Engineer: The target is the ATP-dependent Clp protease adapter protein ClpS from Paraburkholderia phymatum: MAIIPDKQDNTVLERQEQKLKPPAMFKVVLLNDDFTPMEFVVMIVQEYFNKDRETATQIMLKVHREGRGVCGVYTRDIASTKVEQVVTHARQAGHPLQCVMEEA

The starting design is a 76-residue minibinder: SESERLERRLAELVRTRAGVEDPEVVSLAARLAMESVERLPTGDEELEAEIEEAAFEKYAKMAERLERRRRRAEQQ

Predicted structure:
Amino acid sequence: MAIIPDKQDNTVLERQEQKLKPPAMFKVVLLNDDFTPMEFVVMIVQEYFNKDRETATQIMLKVHREGRGVCGVYTRDIASTKVEQVVTHARQAGHPLQCVMEEA
Amino acid sequence: SESERLERRLAELVRTRAGVEDPEVVSLAARLAMESVERLPTGDEELEAEIEEAAFEKYAKMAERLERRRRRAEQQ
Repeated sequence: MAIIPDKQDNTVLERQEQKLKPPAMFKVVLLNDDFTPMEFVVMIVQEYFNKDRETATQIMLKVHREGRGVCGVYTRDIASTKVEQVVTHARQAGHPLQCVMEEA
Repeated sequence: SESERLERRLAELVRTRAGVEDPEVVSLAARLAMESVERLPTGDEELEAEIEEAAFEKYAKMAERLERRRRRAEQQ
């Protein structure tokens, strides 16, 4: 859309306000499966999401009970790195654990 | 590890067409649930009970999935 002089100041201000908004945030989510050991899930949550053991255990239980659990919320690049690290570690350990990201 | 041995035992029992309701499968799932609590010590009795319940449900579901795999292999 071309810039129209009678709305130019408001349009420019709205674009600048949007540029100053915080970046989009993403949830990193673990999905339940029937084969990944529960203690492996707890270890993953502790190692990659900086949770203490009690909190990581609660997240693991939520994954089991509800099918999924949010491990943390990050900017896009950090969330993507977390997903890659978790999946890589799980596959190296022989587990089918799935990890995804979704916009918060 | 003990959990790995018990999981192999569970897989062997499923070869006999055992399901979750089979007493031997149920007993082994209960043993595996107790082992899960031991591997996730918390000192919180309520949390440990939640772990045990969830672990039992997980191993029961694992047995169902292994039985399904076995039945498919037998049908080839």

How does it sit?

Analyst: Mainly along helix 3. Binder L47 and I51 rest on target T57, K58 meets the target's D33–P37 loop, and M62, R65, L66 and R69 gather around target F35. Binder R39 pairs with target E39, beside the binder's loop residue L40. All structures and binding changes here are computed, not measured.

Engineer: Would an R72E variant lose grip on the target?

Analyst: No, its predicted grip stays about the same. Neither residue at this helix 3 position makes steady target contact. The start remains the working design.

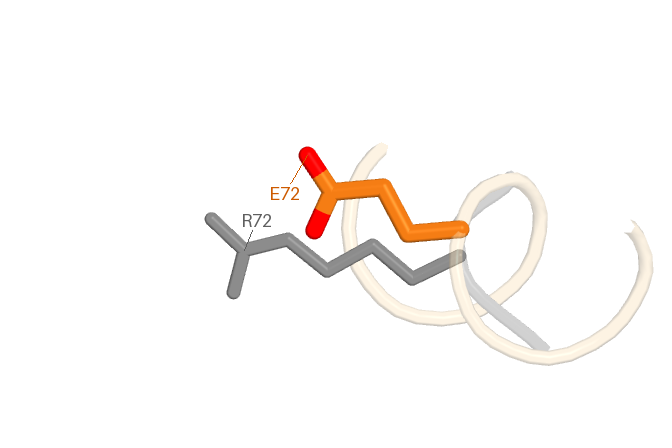
R72E, with no target residue near enough to draw; close-ups show old side chains gray, new ones orange and target residues blue. Throughout, dashed lines are the polar contacts of just the one model drawn; the text follows the consensus of the predictions, so the two can differ.

Engineer: So if I introduce E50W/K58L/R69W, does binding go down?

Analyst: Yes, predicted binding drops sharply. These helix 3 mutations remove E50's salt bridge to target R65, K58's hydrogen bonds to the target backbone, and R69's contact with target F35. The variant cannot be placed reliably, and no mutation can be singled out.

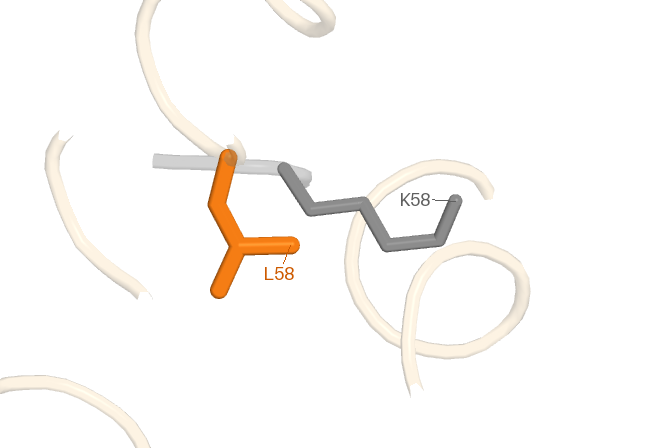
K58L, with the old binder overlaid on the new pose and no target residue within drawing range.

Engineer: Is the interaction likely to be reinforced by L40D?

Analyst: No, likely undermined. Leucine lies against target M38, E39 and V42, whereas aspartate forms a salt bridge and backbone hydrogen bond with target R53. Those polar links apparently cannot replace nonpolar cover over that patch.

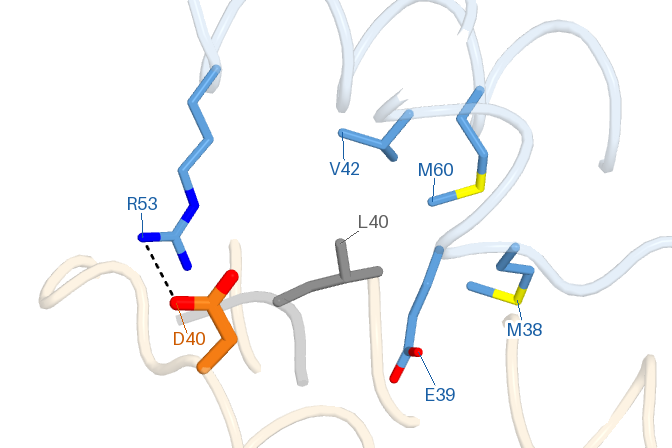
L40D with target M38, E39, V42, R53 and M60.

Engineer: Would K58F loosen the grip?

Analyst: No, the modelled grip tightens, and this becomes the working design. Lysine hydrogen-bonds to the backbone of target D33 and T36; phenylalanine instead lies against D34, F35 and T36. A broad ring plausibly suits this loop and avoids burying a charge. Binder K61 takes over the salt bridge to target D34 from binder R65, while M62 and L66 leave target F35.

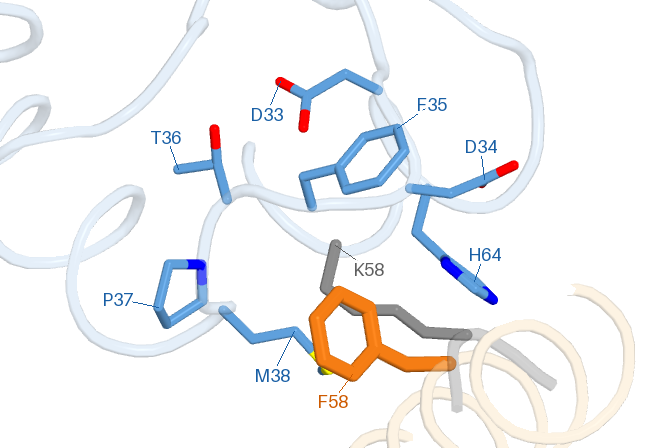
K58F with target D33 through M38 and H64.

Engineer: If I add S36D, does binding go down?

Analyst: Yes, it is predicted to drop. Neither residue at this helix 2 position touches the target steadily, and the shifts elsewhere offer no clear explanation.

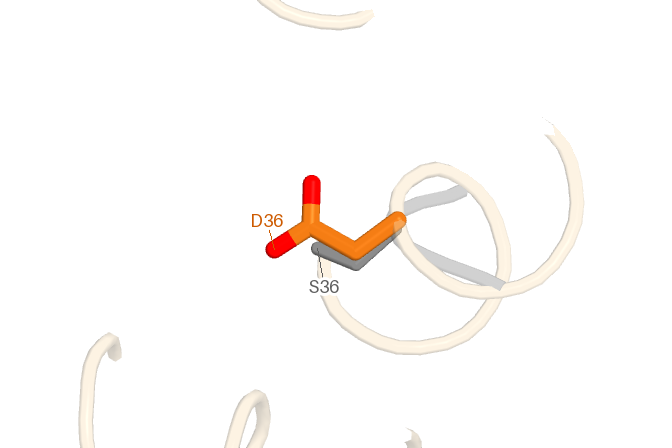
S36D, with no target residue close enough to show.

Engineer: Is F58L likely to reinforce the interaction?

Analyst: No, likely severely undermined. The ring's contacts with target D34, F35 and T36 go, and no dependable bound arrangement emerges. Hydrophobicity alone seems insufficient here; the ring's size and flat face probably matter.

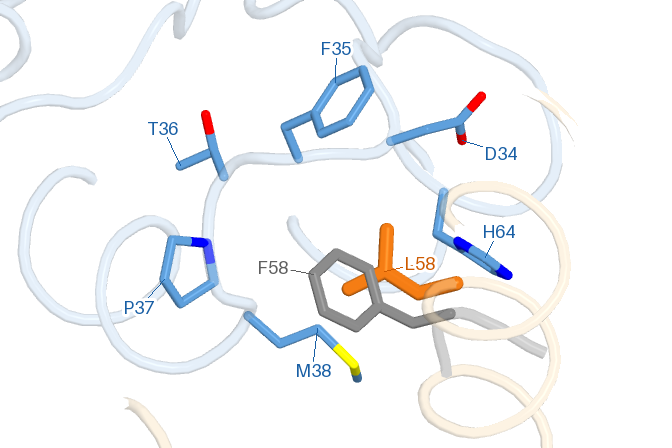
F58L with target D34 through M38 and H64.

Engineer: Would an L28R/M34R/R69E variant lose grip?

Analyst: No, its computed grip tightens, and all three join the working design. None of these positions, on helices 2 and 3, contacts the target steadily before or after. Elsewhere, binder R39 and P41 engage target R53, and F58 reaches target P37. The benefit may be indirect, and this round cannot assign it to one mutation.

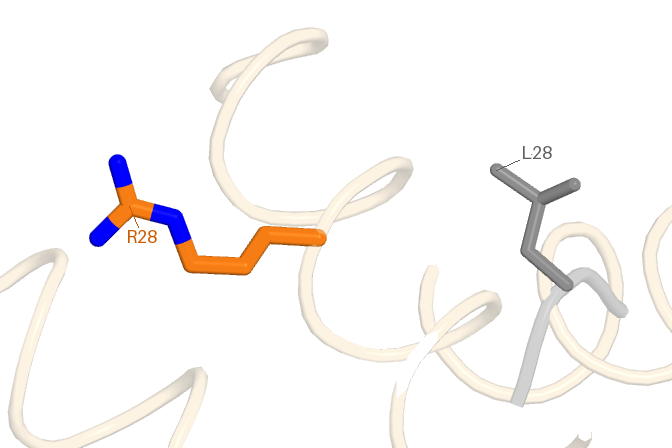
L28R, with the old binder overlaid on the new pose and no target residue near enough to draw.

Engineer: So with L40W/P41N/A55M, does binding go down?

Analyst: Yes, expected binding falls steeply. Tryptophan keeps target E39 and V42 and adds R53, T57 and M60, but asparagine loses proline's contacts with target R53 and T57. Methionine, like alanine, touches target M38. Extra bulk might disturb the seating, as binder F58 leaves target P37, though the mutations' effects cannot be separated.

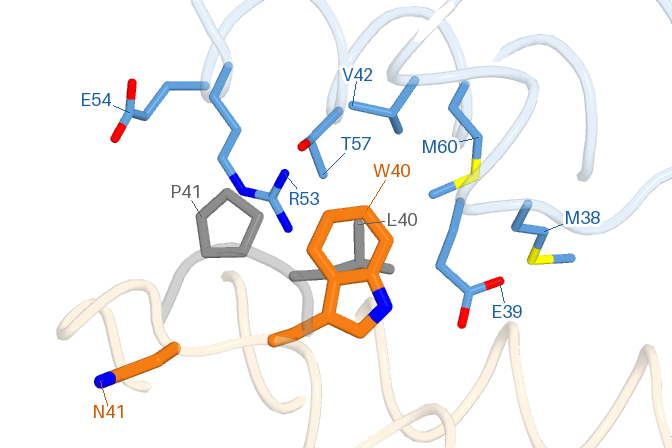
L40W/P41N with target M38, E39, V42, R53, E54, T57 and M60.

Engineer: Is the interaction likely to be reinforced by L47R/K61R/R65I?

Analyst: No, likely greatly weakened. Beforehand, binder L47 only grazes the target, K61 pairs with target D34, and binder R65 holds D34's backbone and touches F35. Afterwards the placement is too uncertain to show which change matters.

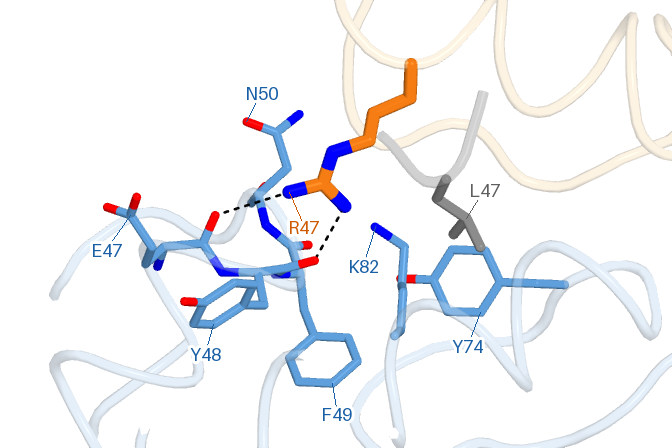
L47R, with the old binder overlaid on the new pose, beside target E47, Y48, F49, N50, Y74 and K82.

Engineer: Would E64R cost any grip?

Analyst: No, predicted grip tightens, so it enters the working design. Neither residue at this helix 3 position has a steady target partner, though binder L47 regains target T57. Positive charge might complement the target's acidic loop from a distance, but the contacts don't establish that.

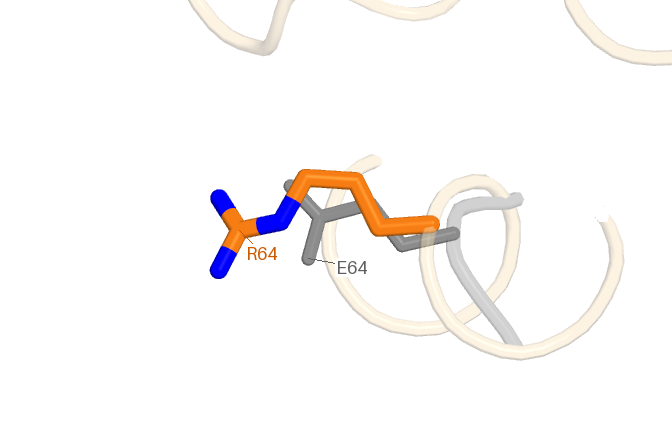
E64R, with no target residue within drawing range.

Engineer: If I introduce P41Y, does binding go down?

Analyst: No, it holds roughly steady in the prediction, and proline stays. Tyrosine loses proline's packing against target R53 but preserves the backbone hydrogen bond. Gains and losses elsewhere may cancel.

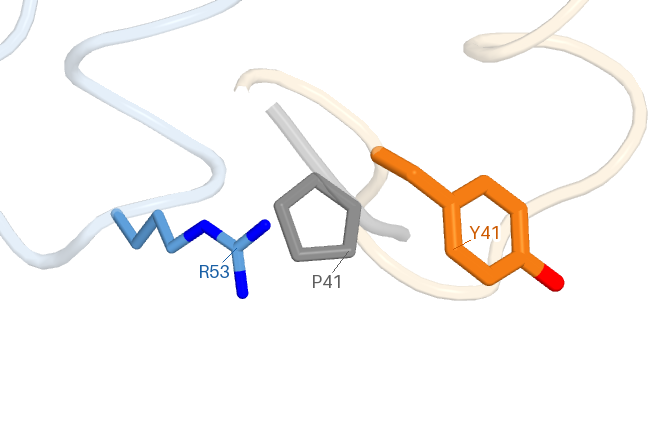
P41Y with target R53.

Engineer: Is F58H likely to strengthen the interaction?

Analyst: No, likely to weaken it. Histidine touches target D34 and M38 and hydrogen-bonds to T36's backbone, but gives up F35 and P37. Binder K61 also loses its salt bridge. A smaller, more polar ring seems to cover this loop less well.

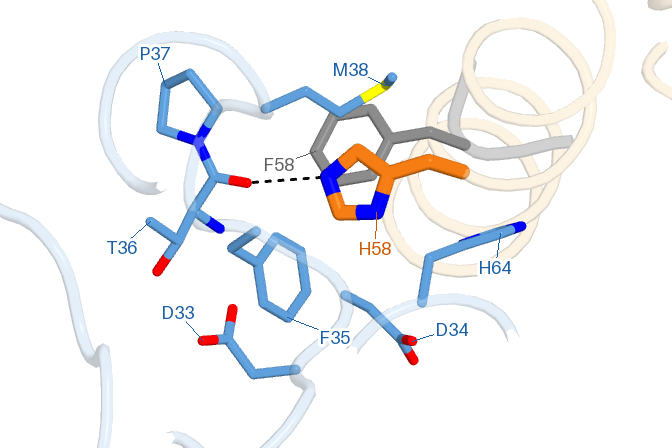
F58H with target D33 through M38 and H64.

Engineer: Would a K61E variant lose grip?

Analyst: Yes, its modelled grip loosens. Lysine's salt bridge to target D34 gives way to neighbouring negative charges, which presumably repel. Binder R65 also loses its hydrogen bond to that residue's backbone.

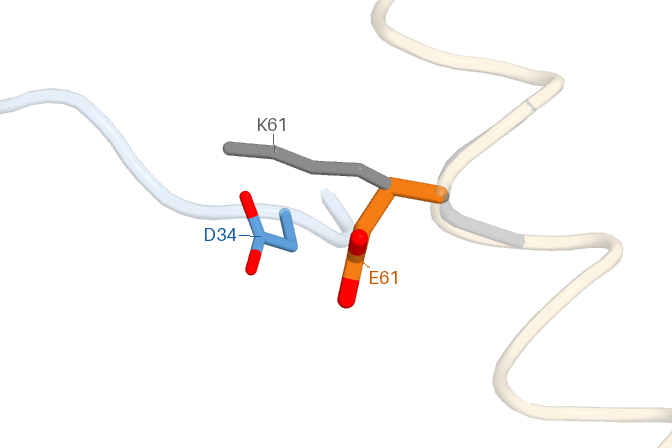
K61E with target D34.

Engineer: And if I introduce R65N, does binding go down?

Analyst: No, computed binding holds about steady, and the working design keeps arginine. Asparagine gives up the contacts with target D34's backbone and F35, suggesting they are dispensable or offset by binder R39's regained backbone hydrogen bond with target R53.

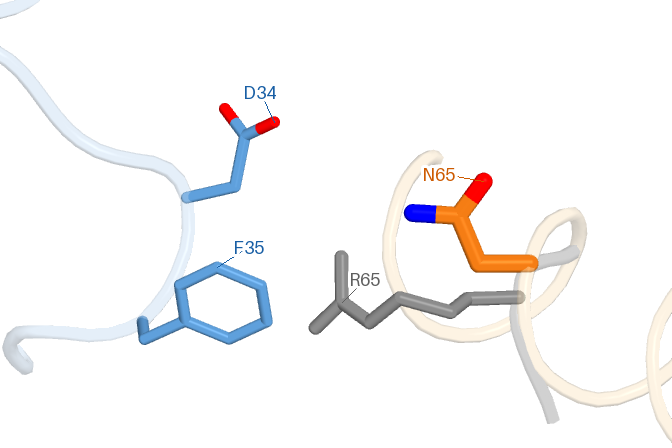
R65N with target D34 and F35.

Engineer: Which design comes out best overall?

Analyst: The one carrying L28R/M34R/K58F/E64R/R69E, predicted to bind far better than the start, with a confidently modelled interface: SESERLERRLAELVRTRAGVEDPEVVSRAARLARESVERLPTGDEELEAEIEEAAFEFYAKMARRLERERRRAEQQ

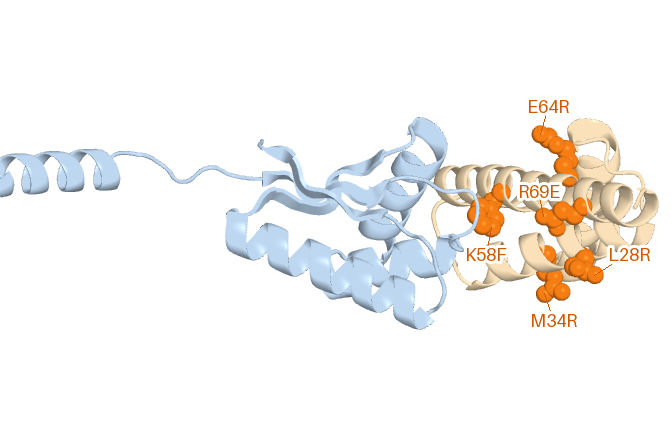
The final complex, with the target pale blue, the binder pale orange and side chains differing from the start as orange spheres.

Engineer: What does this target want from a binder?

Analyst: The predictions favor phenylalanine at binder position 58 against the target's D34–P37 loop, a positive side chain at 61 facing target D34, and leucine at 40 over target M38, E39 and V42. Around these, binder L47 and I51 cover target T57, A54 and A55 meet target M38, and R39 and E50 pair with target E39 and R65 respectively, though none is tested alone.

Away from direct contact, they favor arginine at 64 and the L28R/M34R/R69E combination, while tolerating P41Y, R65N and R72E. They disfavor acidic residues at binder positions 36, 40 and 61, leucine or histidine replacing F58, and the bulkier L40W/P41N/A55M combination.